The target is BT4734-like N-terminal domain-containing protein.

Target sequence: MDQQMSYFLPPITNTLPTGNCTLREVYRWITEDKSLETVTNELRAFIREGRVAEYRQLKQRQLPFVTPHGVFSRRKSDALISASGLVVVDIDHLASLEEAEQLRDRLFADPYLGTRLAFVSPGGLGVKLFIPGDETVRWAMSYIQLLYADTFKGEVDTCGKDIARCCFLSHDSNAKIFIS

Starting nanobody sequence, numbered sequentially along the chain: EVQLVESGGGVVQPGRSLRLSCAASGFPISDNSMHWVRQAPGKGLEWIGNIEESGTADYNPSLKSLVTISRDDSTNTLYLQMNSLRAEDTAIYYCARIGTDKDRREGSRRRQAYWGKGTLVTVSS

Folding the sequences together gives this model.
């Protein structure tokens, strides 16, 4: 059975799911959706131009998002209907898009993380991972901090602990997926 | 100067238990995230787990039932307890510290890892 999670149409203040989606559908959205590609390109242009406020505003107003931990009746921790078996890890503050793409590929290939989906974040300076796990990602964050810190300029973000935490989708034509 | 010295390795029979130590100097172990990592012959690094400043420990899920990480703040020493040892547990065992914000160079977001020299554990029947 494919892992299922809730998806949401923008803006980020929306707490009512539009529907459910599978990991495979999220992957296709990330790799193939032209509307998402257009918004992602605009967001990355703002980042290249140093226009951080405009980047943040467009992201919050226009990007779709999911709750990787599962299907929720609304975007709150006490509203979980069905767990996906996945959690999200954020890597932030990378030096370049090239570094983000290389790290995405390395973390997807990592033998211990078991990464199911990996893609470059909306701004192009981070990586999103969906990995198997329960309500906490502490071990994975510690693991990445120790074994990958020498290979990139950014930091692992520790704020992926909330089971209702949303994950913005972004275009990445080279996103990686594993479905057994 | 920051130093990490592992000890307690050696040859041990399968099924036995072993406790490794990591003596830290130059910094208080209680203010840092401390890690155990191992490398079996011909293999890459395998993270075992960590203990955070708070005392909360996290483990590699594949090893969680076999290992326990602890520390003694009064002796500034990190420990790894390993149980029911198997031949595949043969490896060099390292303790490590992830650097703090003070260890970053200006203009860099990278934190440095500090590693001990390792202690060899050989599990042999």
């Amino acid at each position: 059975m494919d892992q299922q999670m809730s998806y949401f149409l923008p803006p980020i203040t929306n707490t009512l799911p539009t529907g459910n989606c599978t990991l495979r559908e999220v992957y296709r959205w990330i790799t193939e959706d032209k509307s998402l590609e257009t918004v992602t390109n605009e967001l990355r242009a703002f980042i290249r131009e140093g226009r951080v406020a405009e980047y943040r505003q467009l992201k919050q107003r226009q990007l779709p998002f999911v709750t990787p931990h599962g299907v929720f009746s609304r975007r709150k921790s006490d509203a979980l209907i069905s767990a996906s078996g996945l959690v999200v890890v954020d890597i932030d503050h990378l030096a370049s898009l090239e570094e983000a793409e290389q790290l995405r590929d390395r973390l997807f290939a990592d033998p211990y993380l078991g990464t199911r989906l990996a893609f470059v974040s909306p701004g192009g300076l981070g990586v999103k991972l969906f990995i198997p796990g329960d309500e906490t990602v502490r071990w994975a964050m510690s693991y990445i901090q120790l074994l990958y810190a020498d290979t990139f300029k950014g930091e692992v973000d520790t704020c992926g602990k909330d089971i209702a935490r949303c994950c913005f989708l972004s275009h990445d034509s080279n996103a990686k997926i594993f479905i057994s | 100067e920051v130093q990490l010295v592992e000890s307690g390795g050696g040859v041990v029979q399968p099924g036995r238990s072993l406790r490794l130590s990591c003596a830290a100097s130059g910094f208080p172990i209680s203010d840092n995230s401390m890690h155990w990592v191992r490398q079996a012959p011909g293999k890459g690094l395998e993270w075992i787990g960590n203990i955070e400043e708070s005392g909360t420990a996290d483990y590699n899920p594949s090893l969680k039932s076999l290992v326990t990480i602890s520390r003694d703040d009064s002796t500034n020493t990190l420990y790894l307890q390993m149980n029911s040892l198997r031949a595949e547990d043969t490896a060099i065992y390292y303790c490590a510290r992830i650097g703090t914000d003070k260890d970053r160079r200006e203009g860099s977001r990278r934190r440095q890892a500090y590693w001990g020299k390792g202690t060899l554990v050989t599990v042999s029947s």

All structures and binding effects described here are predicted by computation, and none has been measured in a lab.

The first mutant changes histidine 35 to tyrosine in the binder's CDR1 loop, and the predicted effect is negative. In the starting design, His35 rests against the target's Ser142 and Leu146, which lie one turn apart on a helix. With tyrosine there, the complex cannot be modelled reliably, so there are no new contacts to compare. The longer ring may not fit the space that histidine occupies against the helix. The starting design remains the reference, the best design so far and the one on which the next mutant is built.

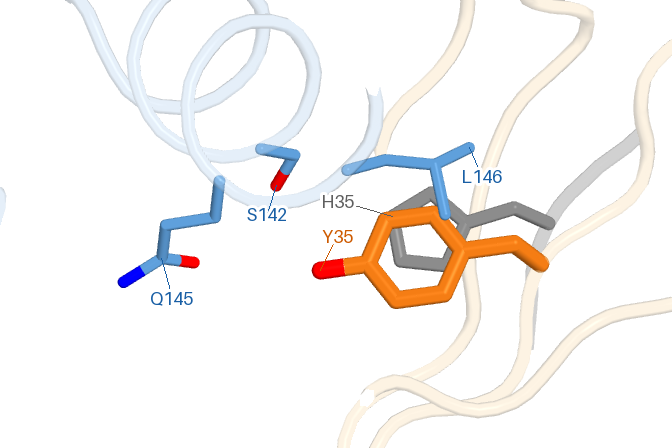
Histidine 35 to tyrosine, with the old side chain in gray, the new one in orange, and the target's Ser142, Gln145 and Leu146 in blue. Dashes in these pictures mark polar contacts in a single prediction; the text counts only contacts that most of the models share.

Swapping arginine 110 to phenylalanine in CDR3 is expected to give a weaker binder. Arg110 lies along the target's Ala149, Asp150 and Lys153, and it makes a hydrogen bond to the backbone of Asp150. The phenylalanine mutant has no dependable predicted placement on the target. Arginine combines a flexible stalk that can pack with a charged tip that donates hydrogen bonds. A rigid, nonpolar ring can only do the packing, which probably suits this polar helix end less well. Arg110 stays.

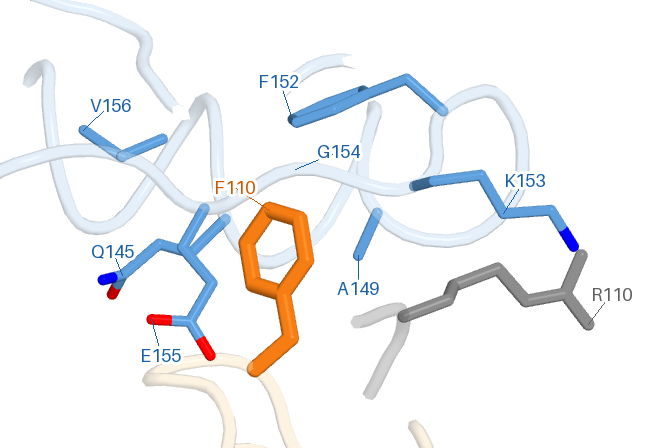
Arginine 110 to phenylalanine, overlaid on the earlier design's pose, with target residues including Gln145, Ala149, Phe152 and Lys153.

The next mutant pairs alanine 57 to isoleucine in CDR2 with glycine 107 to alanine in CDR3, and together they are predicted to stabilize the complex. Neither position keeps a steady contact with the target before or after, so the contacts do not explain the gain. Both swaps tend to restrict backbone movement and might steady their loops, but that is conjecture, and neither can be credited alone. Both are carried into the new reference.

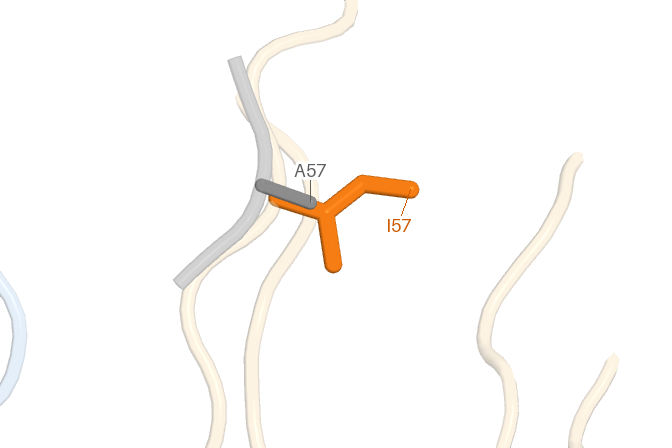
Alanine 57 to isoleucine, with no target residue near enough to be drawn.

Changing histidine 35 to glutamine in CDR1 along with asparagine 50 to tyrosine in CDR2 has a strongly negative predicted effect. In the reference, His35 sits against the target's Ser142 and Leu146, while Asn50 just grazes Ser142. After the swaps, no trustworthy binding arrangement emerges. Glutamine gives up histidine's flat ring, and tyrosine adds considerable bulk beside the same target serine. Either could spoil a close fit against the helix, and both are discarded.

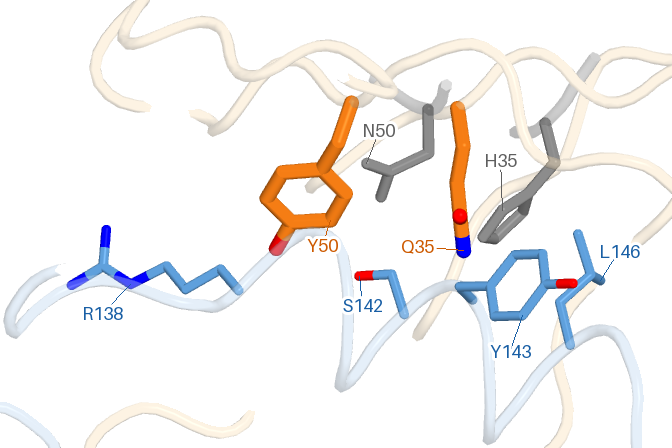
Histidine 35 to glutamine and asparagine 50 to tyrosine, beside the target's Arg138, Ser142, Tyr143 and Leu146.

With glutamate 106 to leucine in CDR3, the nanobody is expected to be a stronger binder. Neither the glutamate nor the leucine touches the target consistently, so direct contact offers no explanation. The swap trades a negative charge for a hydrophobic side chain, which could alter how the loop settles or how it responds to charges on the target. Leu106 becomes part of the reference.

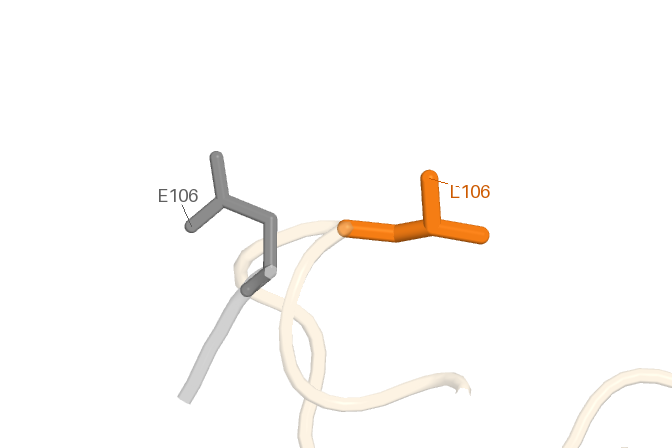
Glutamate 106 to leucine, with the old binder overlaid on the new pose and no target residue close enough to show.

Also in CDR3, isoleucine 98 to leucine is predicted to stabilize the complex by a large margin. Both side chains pack against the target's Gln145 and Leu146. Elsewhere, the binder's Arg110 regains its packing against the target's Asp150, a contact that the starting design has but the current reference lacks.

Isoleucine and leucine have the same size and similar hydrophobicity, but isoleucine branches next to the backbone and leucine one carbon farther out. The likely lesson concerns shape: leucine may meet the same patch of helix more comfortably and let the rest of the loop lie better. This mutant is the new reference.

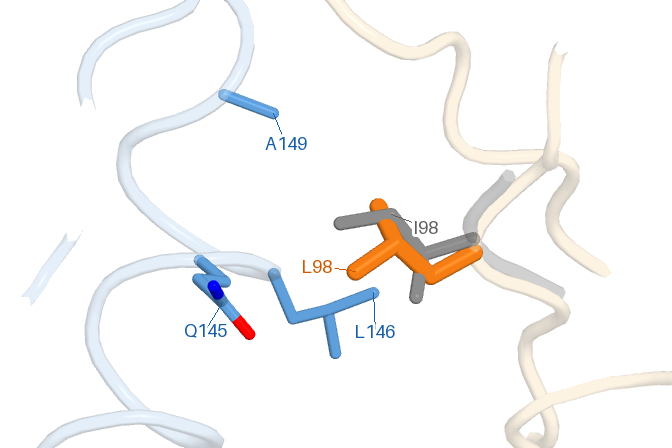
Isoleucine 98 to leucine, next to the target's Gln145, Leu146 and Ala149.

Serine 54 to aspartate, in CDR2, leaves predicted binding about where it is. Ser54 has no lasting contact with the target, and the aspartate finds none either. The added charge seems to sit too far from the interface to matter, and the reference keeps its serine.

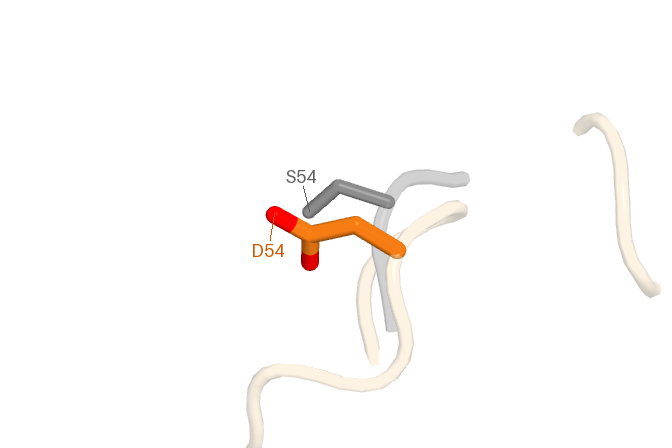
Serine 54 to aspartate, with no target residue within drawing range.

Combining aspartate 58 to leucine in CDR2 with arginine 111 to tyrosine in CDR3 has an essentially neutral predicted effect. Asp58 packs against the target's Arg138 and Trp139 and forms a salt bridge with Arg138. Leucine preserves the packing but cannot pair with the charge, and the binder's Glu52 takes up a salt bridge to Arg138 instead.

Meanwhile, Arg111 only brushes the target's Gln145 and Ala149, whereas Tyr111 packs against both and hydrogen bonds to Gln145. Against that, the binder's His35 loses its packing with the target's Ser142, as does Arg110 with the target's Asp150. Gains and losses may simply cancel, and neither swap is kept.

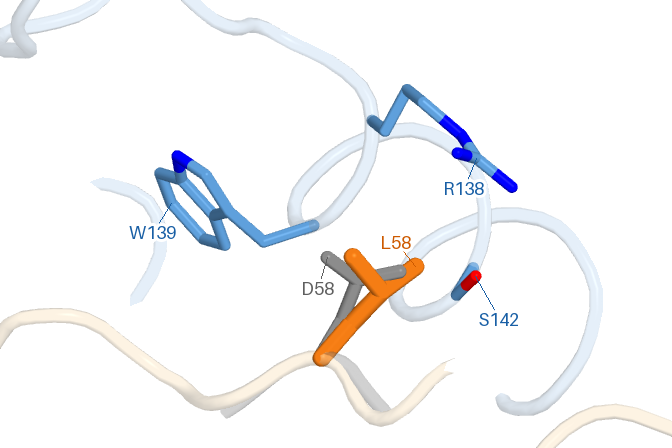
Aspartate 58 to leucine, with the target's Arg138, Trp139 and Ser142.

A mutant carrying tyrosine 59 to isoleucine in CDR2 is expected to bind about as well as the reference. Either side chain makes only glancing contact with the target's Trp139, which suggests that the aromatic ring contributes little here. The binder's framework residue Trp47 picks up packing against the target's Leu146, without an evident benefit. The reference is unchanged.

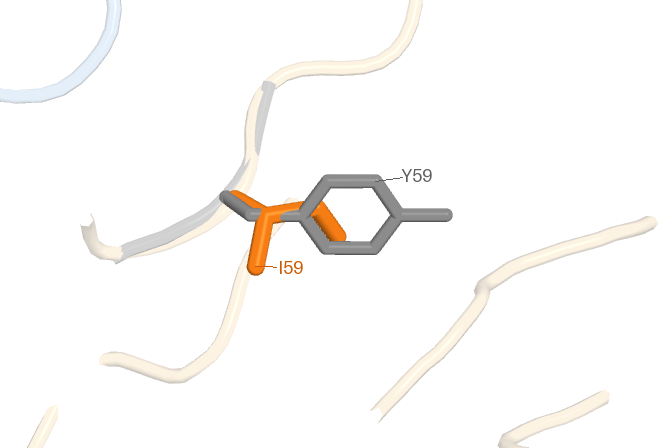
Tyrosine 59 to isoleucine, with no target residue close enough to appear.

Swapping serine 108 to glycine in CDR3 is predicted neither to stabilize nor to destabilize the complex appreciably. Ser108 makes a backbone hydrogen bond to the target's Lys153, while glycine only skims that residue. A hydrogen bond between loops is often worth little when water can replace it, which may be the case here. Ser108 remains in the reference.

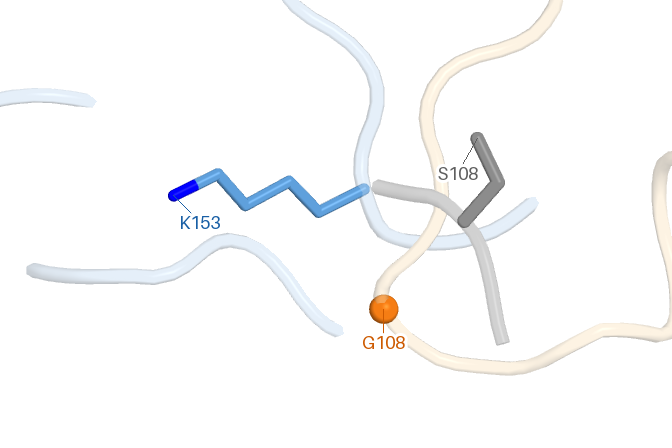
Serine 108 to glycine near the target's Lys153, with the old binder overlaid on the new pose.

Histidine 35 to proline in CDR1, together with alanine 107 to valine in CDR3, is expected to make a much weaker binder. In the reference, His35 leans on the target's Ser142 and Leu146, and Ala107 lightly touches the target's Lys153. The mutant cannot be placed on the target with any confidence.

Proline removes both the histidine ring and a backbone hydrogen bond donor, so it could disturb the local fold as well as the interface. It is a natural suspect, given that the mutants with tyrosine or glutamine at position 35 also fare poorly, although valine may share the blame. Neither swap goes forward.

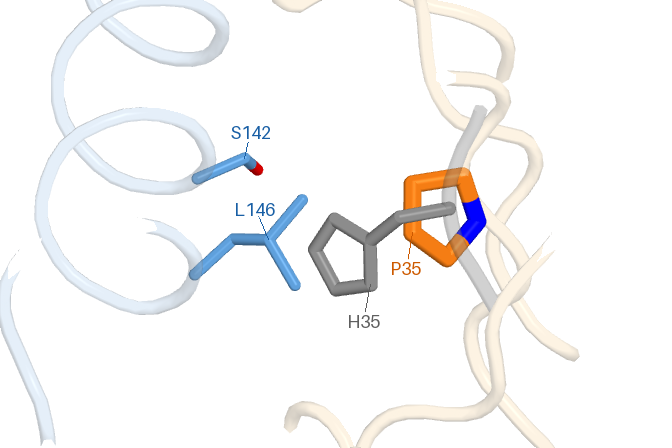
Histidine 35 to proline, facing the target's Ser142 and Leu146.

For aspartate 58 to asparagine in CDR2 plus leucine 98 to glutamine in CDR3, the predicted effect is negative. Asn58 still packs against the target's Arg138 and Trp139 and adds a hydrogen bond to Ser142, while the salt bridge to Arg138 again passes to the binder's Glu52. Gln98, however, scarcely reaches the target's Gln145 and Leu146, against which leucine packs. The binder's Leu45 and Arg110 also lose their packing with the target's Leu147 and Asp150, respectively.

A polar amide is plausibly a poor partner for the target's Leu146, which would agree with the earlier sensitivity of position 98. The two swaps are not tested separately, though, and the reference retains both Asp58 and Leu98.

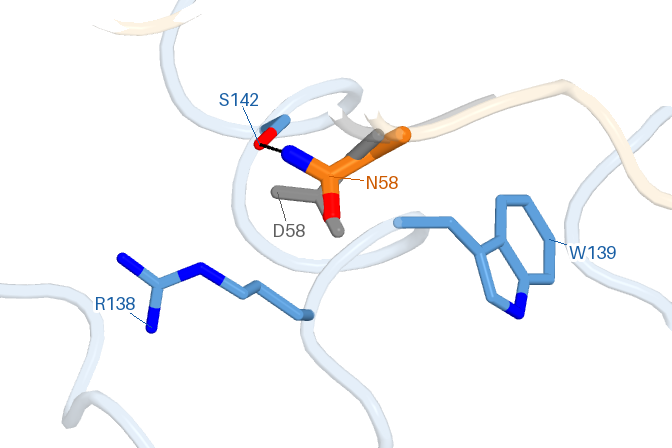
Aspartate 58 to asparagine, alongside the target's Arg138, Trp139 and Ser142.

Glutamate 52 to alanine in CDR2 and alanine 96 to leucine in CDR3 are jointly predicted to destabilize the complex severely. Glu52 has only a faint contact with the target's Ser142 in the reference, while Ala96 sits directly against the target's Leu146. The mutant yields no reliable model of the complex. Where a methyl group already reaches the target, a leucine may have no room. Losing Glu52, which can pair with the target's Arg138 in other designs, could also matter. Both swaps are dropped.

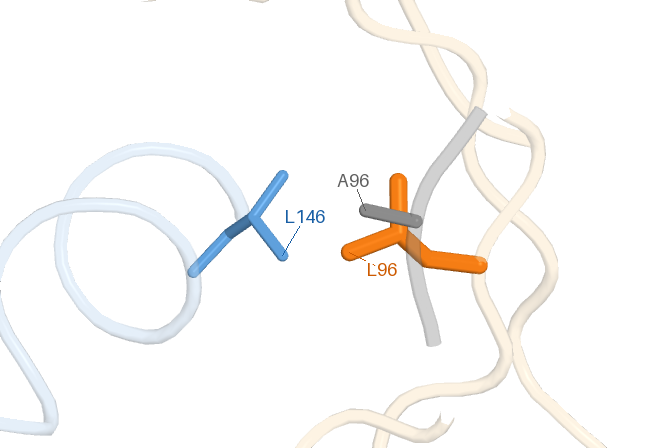
Alanine 96 to leucine, opposite the target's Leu146.

Changing aspartate 58 to tyrosine in CDR2 and arginine 111 to glutamine in CDR3 has a large negative predicted effect. Tyr58 keeps the packing against the target's Arg138 and Trp139 but offers Arg138 a hydrogen bond in place of the salt bridge. Gln111, like the arginine, only grazes the target's Gln145 and Ala149, and it now brushes Phe152 too. The binder's Trp47 gains packing with the target's Leu147, while Arg110 loses it with the target's Asp150.

Unlike in the other mutants at position 58, Glu52 does not step in with a replacement salt bridge. Leaving the target's Arg138 without an acidic partner may be costly, but the contacts do not fully account for so large a drop, and the glutamine could contribute. The reference stands.

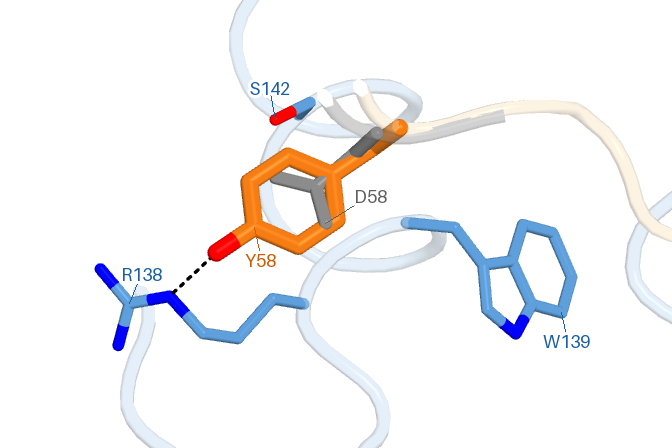
Aspartate 58 to tyrosine, shown with the target's Arg138, Trp139 and Ser142.

Arginine 109 to lysine, in CDR3, makes no appreciable difference to predicted binding. Arg109 forms a salt bridge with the target's Glu99, whereas lysine keeps the charge but has no steady partner. The binder's His35 also loses its packing against the target's Ser142. Neither contact appears essential in this setting, and the swap is not adopted.

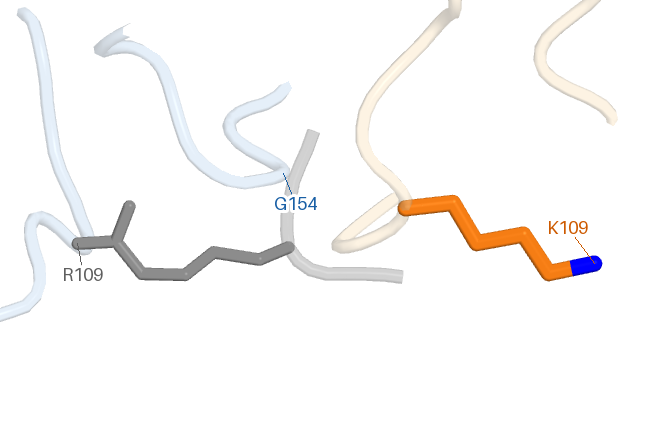
Arginine 109 to lysine near the target's Gly154, with the old binder overlaid on the new pose.

The best design overall carries four swaps: alanine 57 to isoleucine, isoleucine 98 to leucine, glutamate 106 to leucine and glycine 107 to alanine. It is expected to be a much stronger binder than the starting nanobody, although its interface is modelled with only moderate confidence.

Final sequence: EVQLVESGGGVVQPGRSLRLSCAASGFPISDNSMHWVRQAPGKGLEWIGNIEESGTIDYNPSLKSLVTISRDDSTNTLYLQMNSLRAEDTAIYYCARLGTDKDRRLASRRRQAYWGKGTLVTVSS

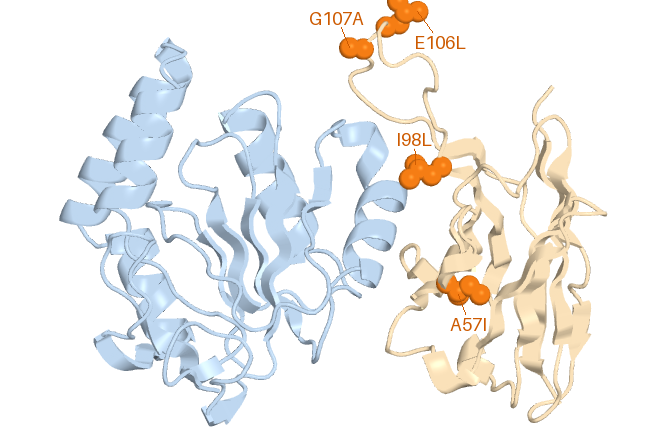
The whole final complex, with the target in pale blue, the binder in pale orange and the side chains that differ from the start as orange spheres.

For this target, the predictions favor a binder that fits closely along the helix from Arg138 to Asp150, especially around Leu146. The binder's His35, Ala96, Leu98 and Trp115 all gather at that leucine. The clearest preferences are histidine at 35 and a hydrophobic side chain with leucine's shape at 98, and a small residue probably suits 96. The framework extends the surface, with Leu45 and Trp115 against the target's Leu147, Trp47 against its Trp139, Ser142 and Tyr143, Pro61 against its Trp139, and Glu46 against its Tyr112. No mutant tests those framework positions.

At the ends of the helix, the predictions favor polar partners: arginine at binder position 110 near the target's Ala149 and Asp150 and, more tentatively, an acidic residue such as Asp58 within reach of its Arg138. Leu106 and the pair Ile57 and Ala107 are also favored, despite having little or no direct contact. Binder positions 54, 59, 108 and 109 tolerate the swaps tried without gaining from them.

The changes to avoid are replacing His35 and putting a nonpolar ring at 110. Paired swaps also suggest, with less certainty, avoiding bulk at 50 or 96, a polar side chain at 98, and any combination that leaves the target's Arg138 without a negative charge to pair with.